Q: The target is chloroplastic FAD synthetase 1 (RIBF1) from Arabidopsis thaliana: AEGLSPVAGGIVALGKFDALHIGHRELAIQAARIGTPYLLSFVGLAEVLGWKPRAPIVAKCDRKRVLSSWASYCGNIAPVEFEIEFASVRHLNPQQFVEKLSRELRVCGVVAGENYRFGYRASGDASELVRLCKDFGISAYIINSVMDKNQVSVNTEEEDSKSKERGQVSSTRVRHALAAGDVRYVTELLGRPHRVISRTRTQDLTSKRGRISLQTSSLLNLPPGNGVYKACSLIVGDKHPISCKVIVDTSNLYIETEEERFHNSDESQEFQLLGIEFG

The starting nanobody, with both chains numbered sequentially, is: ELQLVESGGGLVQAGGSLTVSCAASGFTFDLYAMGWSRQAPGKERELVAAIVTGGSQWYADTVKGRFTISRDNAKNTLYLQMNSLKPEDTAMYYCAAKPSYYGWDIIEYFFYWGQGTQVTVSG

Backbone model:
């Protein structure tokens, strides 16, 4: 409608929410303390910028589950994503962007991280966001970066070389941890086990010699690096999660479990969604 | 085609100084945020400094106060001045780039990388 946007009167968290990691969650938590929380996301970036798309960290079909899990942190209100076409905003300077938030989207407030940059050529920073929002009558809250904590699991025999130099939680750090196969660290960064979604042919769900084989091309989001992952869960439809071992290689993902068949009640469907949690 | 070529690495004694540089070509330099990452043996690559076209900077805590990032948009060149060098600064240093565009944490999404220049701090 002309006079109402879906986010009118809300508090929008600003950022790129590809991982939905604990830093993103903190922005949503702070927005929820102030009002109705939204995550404002941009779409269409790769097309506009001419860069090669990267596999998503969170499968699109899984994002609502993740955001729903944040409701307990957000006063029992799960934050909602609102998407803006990047092409429509790419040339706006910082003042024009804040004017759009105020006059077109009619938000009441914004929440952003201290390293946030916005506007054409990234010319606006967090302090300018605060100043401009004041000029346009909307509240602005700058949130300190969420840092990963050293998880001191070191027994006395282990050196202190482990990760005292870990830093800001970021999507880039999640991607690096996934590539390294460090799924425990990924869990710390995300605040949840990493879940990979596969669109899998029903015929491939039958275990052969204790193993289900999937092609990595069937995955809807980024798997961890090549390796063996012993403490995984397989999610098929509404059934109980099934404990499994997962072997990831370049072309295939192998799931080993004692169960022989993994069908939901719809054996006539050609494809099913399969969830694999690492850790 | 976007190209980033680093130079200026070498061997330096602890406490010393060194400047590395990055020559950029194949893109409109002033439309890109630039950064420096490093990778020490056995460690993950880490971003140590970033600078947007308008001059806003970011530094990792491990180098803050010792390293200075700068850019010369007329020469399409990125610099990292490294002072008070420590043996822990020994690493391959990579030039990095991303388009300057909306809605990002300055430390995220560096997609283009050079081949690196080695900095070795002895002592």
């Amino acid at each position: 409608a002309e006079g109402l946007s879906p986010v009118a009167g809300g508090i929008v968290a600003l950022g790129k929410f590809d991982a939905l990691h604990i830093g993103h969650r903190e922005l949503a938590i702070q927005a929820a303390r102030i009002g109705t929380p939204y995550l404002l996301s941009f779409v269409g970036l790769a097309e506009v910028l001419g860069w090669k798309p990267r596999a998503p960290i969170v499968a699109k079909c899984d994002r609502k589950r993740v955001l729903s899990s944040w409701a307990s942190y957000c006063g029992n209100i799960a934050p909602v994503e609102f998407e803006i076409e990047f092409a429509s905003v790419r040339h706006l300077n910082p003042q024009q962007f804040v004017e759009k938030l105020s006059r077109e989207l009619r938000v009441c407030g914004v929440v952003a991280g201290e390293n946030y940059r916005f506007g054409y050529r990234a010319s606006g920073d967090a302090s300018e966001l605060v100043r401009l929002c004041k000029d346009f009558g909307i509240s602005a809250y700058i949130i300190n970066s969420v840092m990963d904590k050293n998880q001191v699991s070191v027994n006395t025999e282990e050196e202190d070389s482990k990760s005292k130099e870990r830093g800001q939680v970021s999507s880039t750090r999640v991607r690096h941890a996934l590539a390294a196969g460090d799924v425990r660290y990924v869990t710390e960064l995300l605040g949840r086990p990493h879940r990979v979604i596969s669109r899998t042919r029903t015929q491939d769900l039958t275990s052969k010699r204790g193993r289900i084989s999937l092609q990595t091309s069937s995955l809807l989001n980024l798997p961890p690096g090549n390796g063996v992952y012993k403490a995984c869960s397989l999610i098929v439809g509404d059934k109980h999660p099934i404990s499994c071992k997962v072997i990831v290689d370049t072309s295939n993902l192998y799931i080993e479990t004692e169960e022989e068949r993994f069908h939901n009640s719809d054996e006539s469907q050609e494809f099913q969604l399969l969830g694999i949690e690492f850790g | 085609e976007l190209q980033l070529v680093e130079s200026g690495g070498g061997l330096v004694q602890a406490g010393g100084s060194l400047t590395v540089s990055c020559a950029a070509s194949g893109f409109t330099f002033d439309l890109y945020a630039m950064g420096w990452s490093r990778q020490a043996p056995g460690k993950e690559r880490e971003l140590v400094a970033a600078i947007v076209t308008g001059g806003s900077q970011w530094y990792a805590d491990t180098v803050k106060g010792r390293f200075t990032i700068s850019r010369d948009n007329a020469k399409n060149t990125l610099y990292l001045q490294m002072n008070s060098l420590k043996p822990e600064d020994t690493a391959m240093y990579y030039c990095a780039a991303k388009p300057s565009y909306y809605g990002w944490d300055i430390i995220e999404y560096f997609f283009y990388w050079g081949q690196g220049t080695q900095v070795t701090v002895s002592g």

A: All structures and outcomes here come from computation, not laboratory measurement.

Q: Is this binder improved by D105S, in CDR3?

A: It appears not; predicted binding worsens. Neither version is placed reliably on the target, so contacts cannot explain why. The start remains the template, the design to beat.

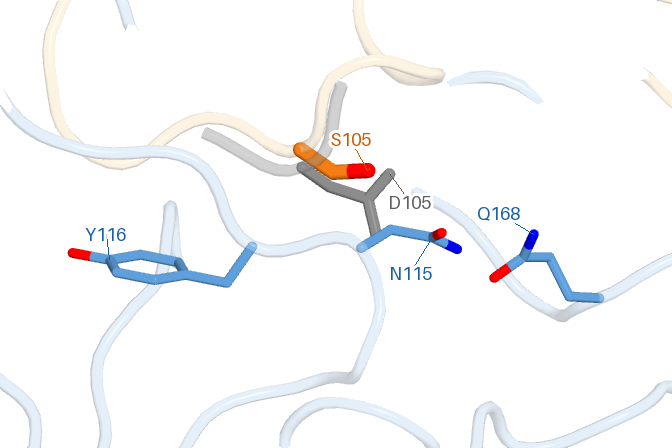
D105S, with the old side chain gray, the new one orange, and target Asn115, Tyr116 and Gln168 blue. Dashes in these pictures mark polar contacts in a single prediction; the text follows the consensus of the predictions, so the two can differ.

Q: Is V52N, in CDR2, worth pursuing?

A: No, it is predicted to bind worse. Its placement is also too uncertain to suggest a reason.

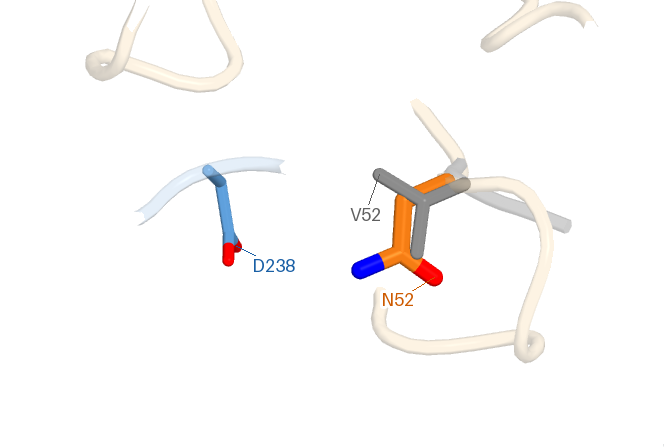
V52N with target Asp238, the old binder overlaid on the new pose.

Q: Is V52T an upgrade or a downgrade?

A: A large predicted upgrade, and the new template. The binder now settles into a defined pose, where Thr52 hydrogen-bonds to the backbone of target Arg121 and Ala122 and rests against Ala122. Threonine keeps valine's branched shape while adding a hydroxyl. Since asparagine is polar too, geometry probably matters alongside polarity.

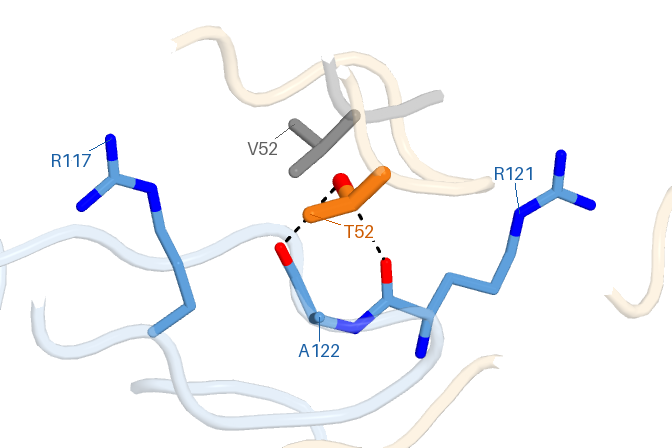
V52T with target Arg117, Arg121 and Ala122.

Q: Is Y102Q, in CDR3, predicted to strengthen or weaken binding?

A: Predicted to weaken it greatly. The template's Tyr102 fills a largely hydrophobic target pocket that includes Phe42, Phe86, Val89 and Phe118, and hydrogen-bonds to Val89's backbone. With glutamine no reliable pose remains, plausibly because the ring's packing is lost.

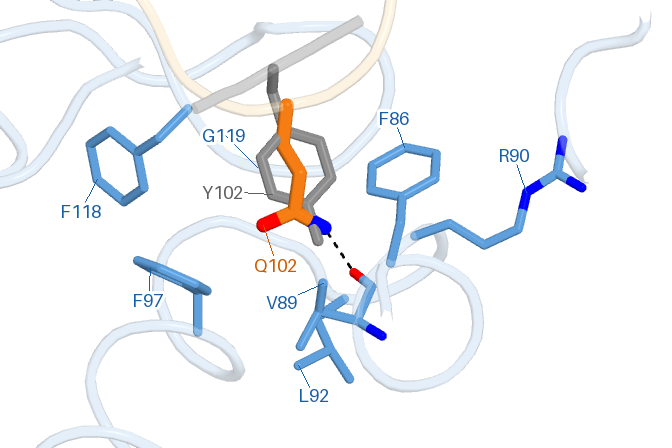
Y102Q with target Phe86, Val89, Phe97 and Phe118.

Q: Say whether G103E with E108S, both in CDR3, raises binding.

A: It doesn't; predicted binding falls sharply. The template's Gly103 makes a backbone hydrogen bond with target Arg117, while its Glu108 hydrogen-bonds to target Ser171 and Thr172. The candidate lacks a dependable pose, and either mutation could be responsible.

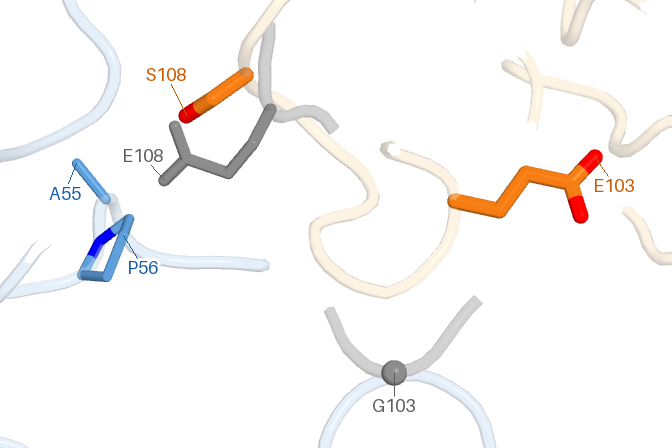
G103E and E108S with target Ala55 and Pro56, the old binder overlaid on the new pose.

Q: Do Y102F and Y109R, in CDR3, improve the binder?

A: Apparently not; modelled binding is much worse, and the pose becomes uncertain. Phenylalanine lacks Tyr102's hydroxyl. The template's Tyr109 lies against target Lys16 and hydrogen-bonds to Asp18 and Ser171, and arginine might be repelled by that lysine. The two effects cannot be separated.

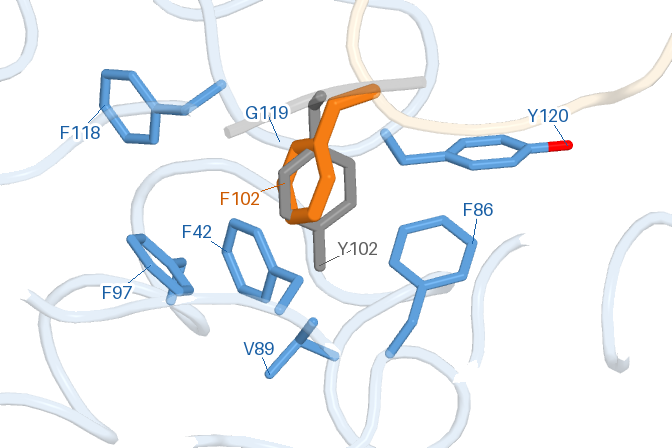
Y102F with target Phe42, Phe86, Val89 and Phe118.

Q: Is G103N alone worth pursuing?

A: No, it is expected to bind far worse, with no settled placement. A side chain here may crowd the backbone pairing with target Arg117, or disfavor a loop shape that glycine allows.

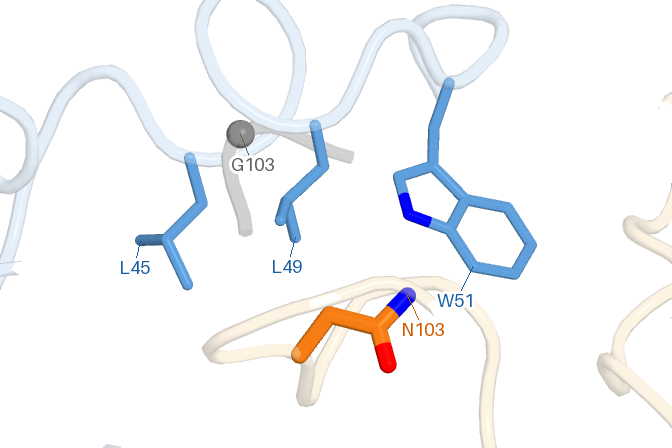
G103N with target Leu45, Leu49 and Trp51, the old binder overlaid on the new pose.

Q: Is Y102W with I107S, in CDR3, an upgrade or a downgrade?

A: A predicted upgrade, and both enter the template. Trp102 gives up the hydrogen bond to target Val89 but reaches Phe97 in the pocket. Where Ile107 only grazes target Asn115 and Gln168, Ser107 hydrogen-bonds to both. The larger ring, the hydroxyl between two amides, or both may help.

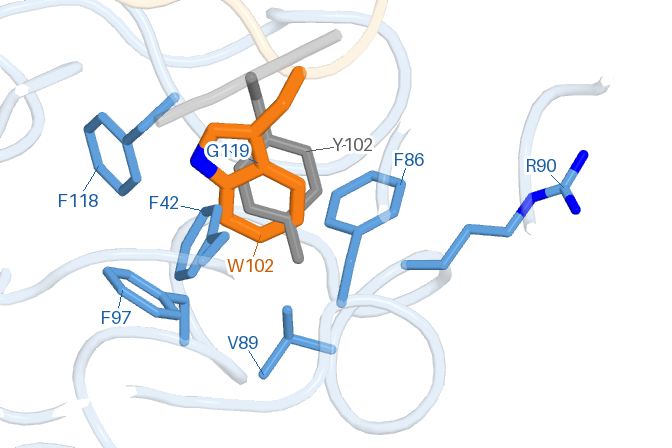
Y102W with target Phe42, Phe86, Val89 and Phe97.

Q: Should W102Q with F110L, in CDR3, strengthen or weaken binding?

A: The prediction is much weaker binding, without a trustworthy pose. The template's Phe110 has no consistent target contact, so removing Trp102 from the pocket is the likelier cause, though Phe110 could support the loop.

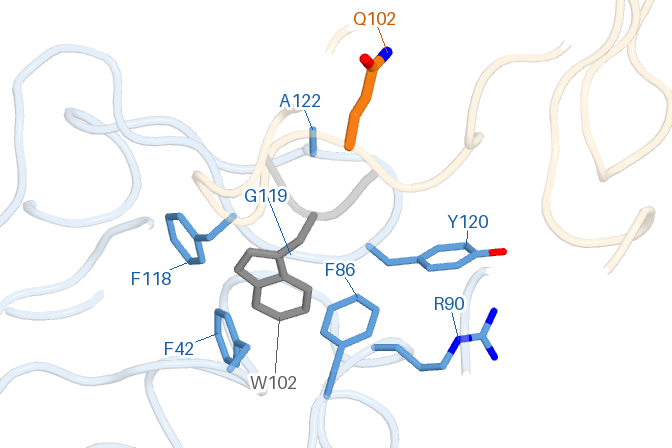
W102Q with target Phe42, Phe86, Arg90 and Phe118.

Q: Does L31H in CDR1, with T53S in CDR2, raise binding?

A: It does in the predictions, and both join the template. Ser53 keeps threonine's hydrogen bond to the backbone of target Arg121, adds one from its own backbone, and nestles against that residue. Leu31 only brushes target Trp51, and His31 makes no lasting contact. This points toward Ser53, but neither mutation is isolated.

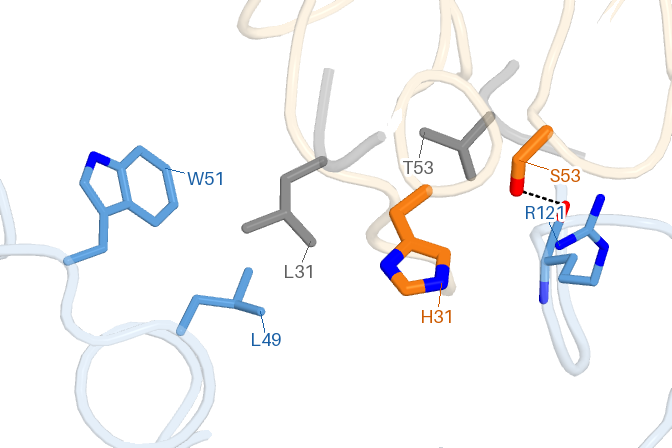
L31H and T53S with target Leu49, Trp51 and Arg121.

Q: Is the binder improved by W102Q with Y109E?

A: It appears not; predicted binding hardly changes, so the template stays. Gln102 loses target Phe42, Val89, Phe97 and Phe118 but still touches Phe86 and Arg90. Glu109 replaces tyrosine's packing with salt bridges to target Lys16, Arg54 and Arg175, despite the like charge of nearby Asp18. These, with a new bridge from binder Lys43 to target Asp160, may offset the emptier pocket.

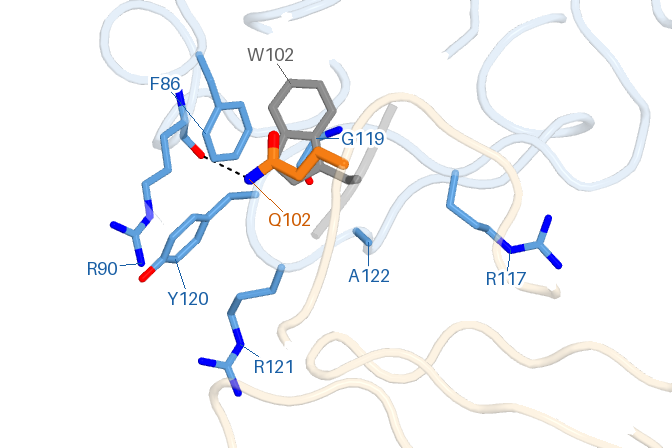
W102Q with target Phe86, Arg90, Gly119 and Tyr120.

Q: Is W104E with F111W, in CDR3, worth pursuing?

A: Not for binding; the prediction is about level, and neither is kept. Glu104 retains the backbone bond with target Arg117, losing contact with Leu45 but forming a salt bridge with Lys16. Binder position 111 moves from target Trp51 to Arg54. Gains and losses seem to cancel.

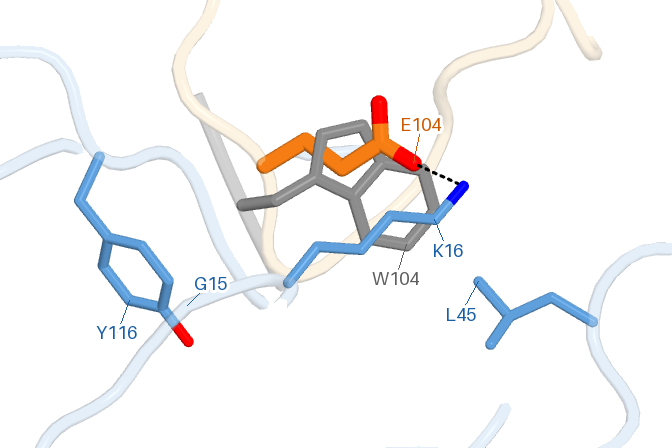
W104E with target Gly15, Lys16, Leu45 and Tyr116.

Q: Is E108M an upgrade or a downgrade?

A: A steep predicted downgrade, leaving the pose unresolved. The template's Glu108 hydrogen-bonds to target Ser170 and Thr172, around the start of a helix. Such sites often suit a carboxylate, which nonpolar methionine probably cannot replace.

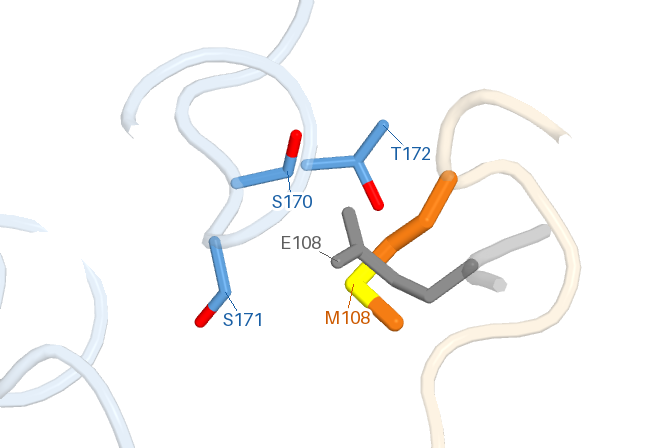
E108M with target Ser170, Ser171 and Thr172.

Q: Is W104F with F111D predicted to strengthen or weaken binding?

A: Predicted to strengthen it, making this the template. Phe104 keeps the backbone bond with target Arg117 and lies against Arg117 and Ala122 instead of Lys16 and Leu45. Asp111 trades contact with target Trp51 for a salt bridge with Arg54. The pose also shifts, and binder His31 gains hydrogen bonds to target Leu49 and Trp51, so no single contact earns the credit.

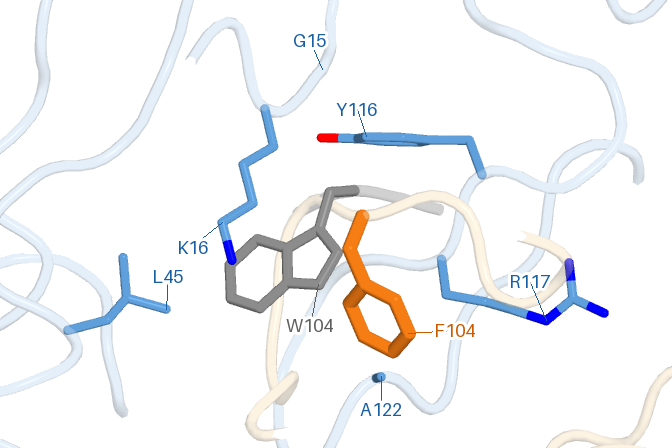
W104F with target Lys16, Leu45, Arg117 and Ala122.

Q: Say whether Y32F in CDR1, with S107H, raises binding.

A: It doesn't; computed binding drops. Phe32 keeps little of tyrosine's contact with target Trp51. His107 still touches target Asn115 but loses serine's hydrogen bonds to it and Gln168. Either loss could matter.

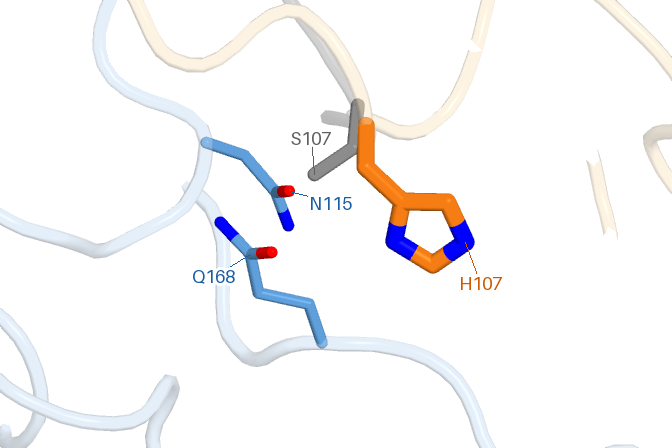
S107H with target Asn115 and Gln168.

Q: Which candidate ranks highest overall?

A: The one carrying L31H, V52T, T53S, Y102W, W104F, I107S and F111D, predicted to bind far better than the start: ELQLVESGGGLVQAGGSLTVSCAASGFTFDHYAMGWSRQAPGKERELVAAITSGGSQWYADTVKGRFTISRDNAKNTLYLQMNSLKPEDTAMYYCAAKPSYWGFDISEYFDYWGQGTQVTVSG

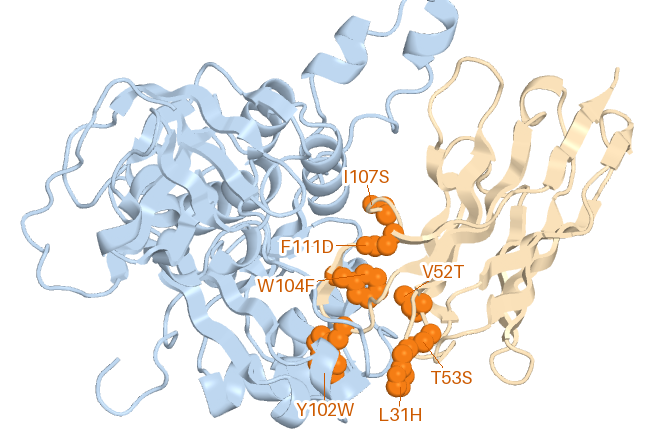
The final complex, with the target pale blue, the binder pale orange, and side chains that differ from the start as orange spheres.

Q: What does this target want from a binder?

A: The predictions favor small hydroxyl side chains in CDR2 facing the backbone of target Arg121 and Ala122, most clearly Thr52. In CDR3 they favor a large aromatic at 102 for the hydrophobic pocket, glycine at 103 pairing with target Arg117, and glutamate at 108 beside target Ser170.

Support for the binder's His31, Ser53, Phe104, Ser107 and Asp111, and for tryptophan over tyrosine at 102, comes only from paired mutations. Ser107 appears suited to the target's Asn115 and Gln168, and an acid at 109 or 111 to its basic patch around Arg54.

The predictions argue against Asn52, Asn103, Ser105 and Met108 in the binder and, less certainly, Arg109, Phe32 and His107. They also disfavor Gln102, which holds level only in the candidate that carries Glu109.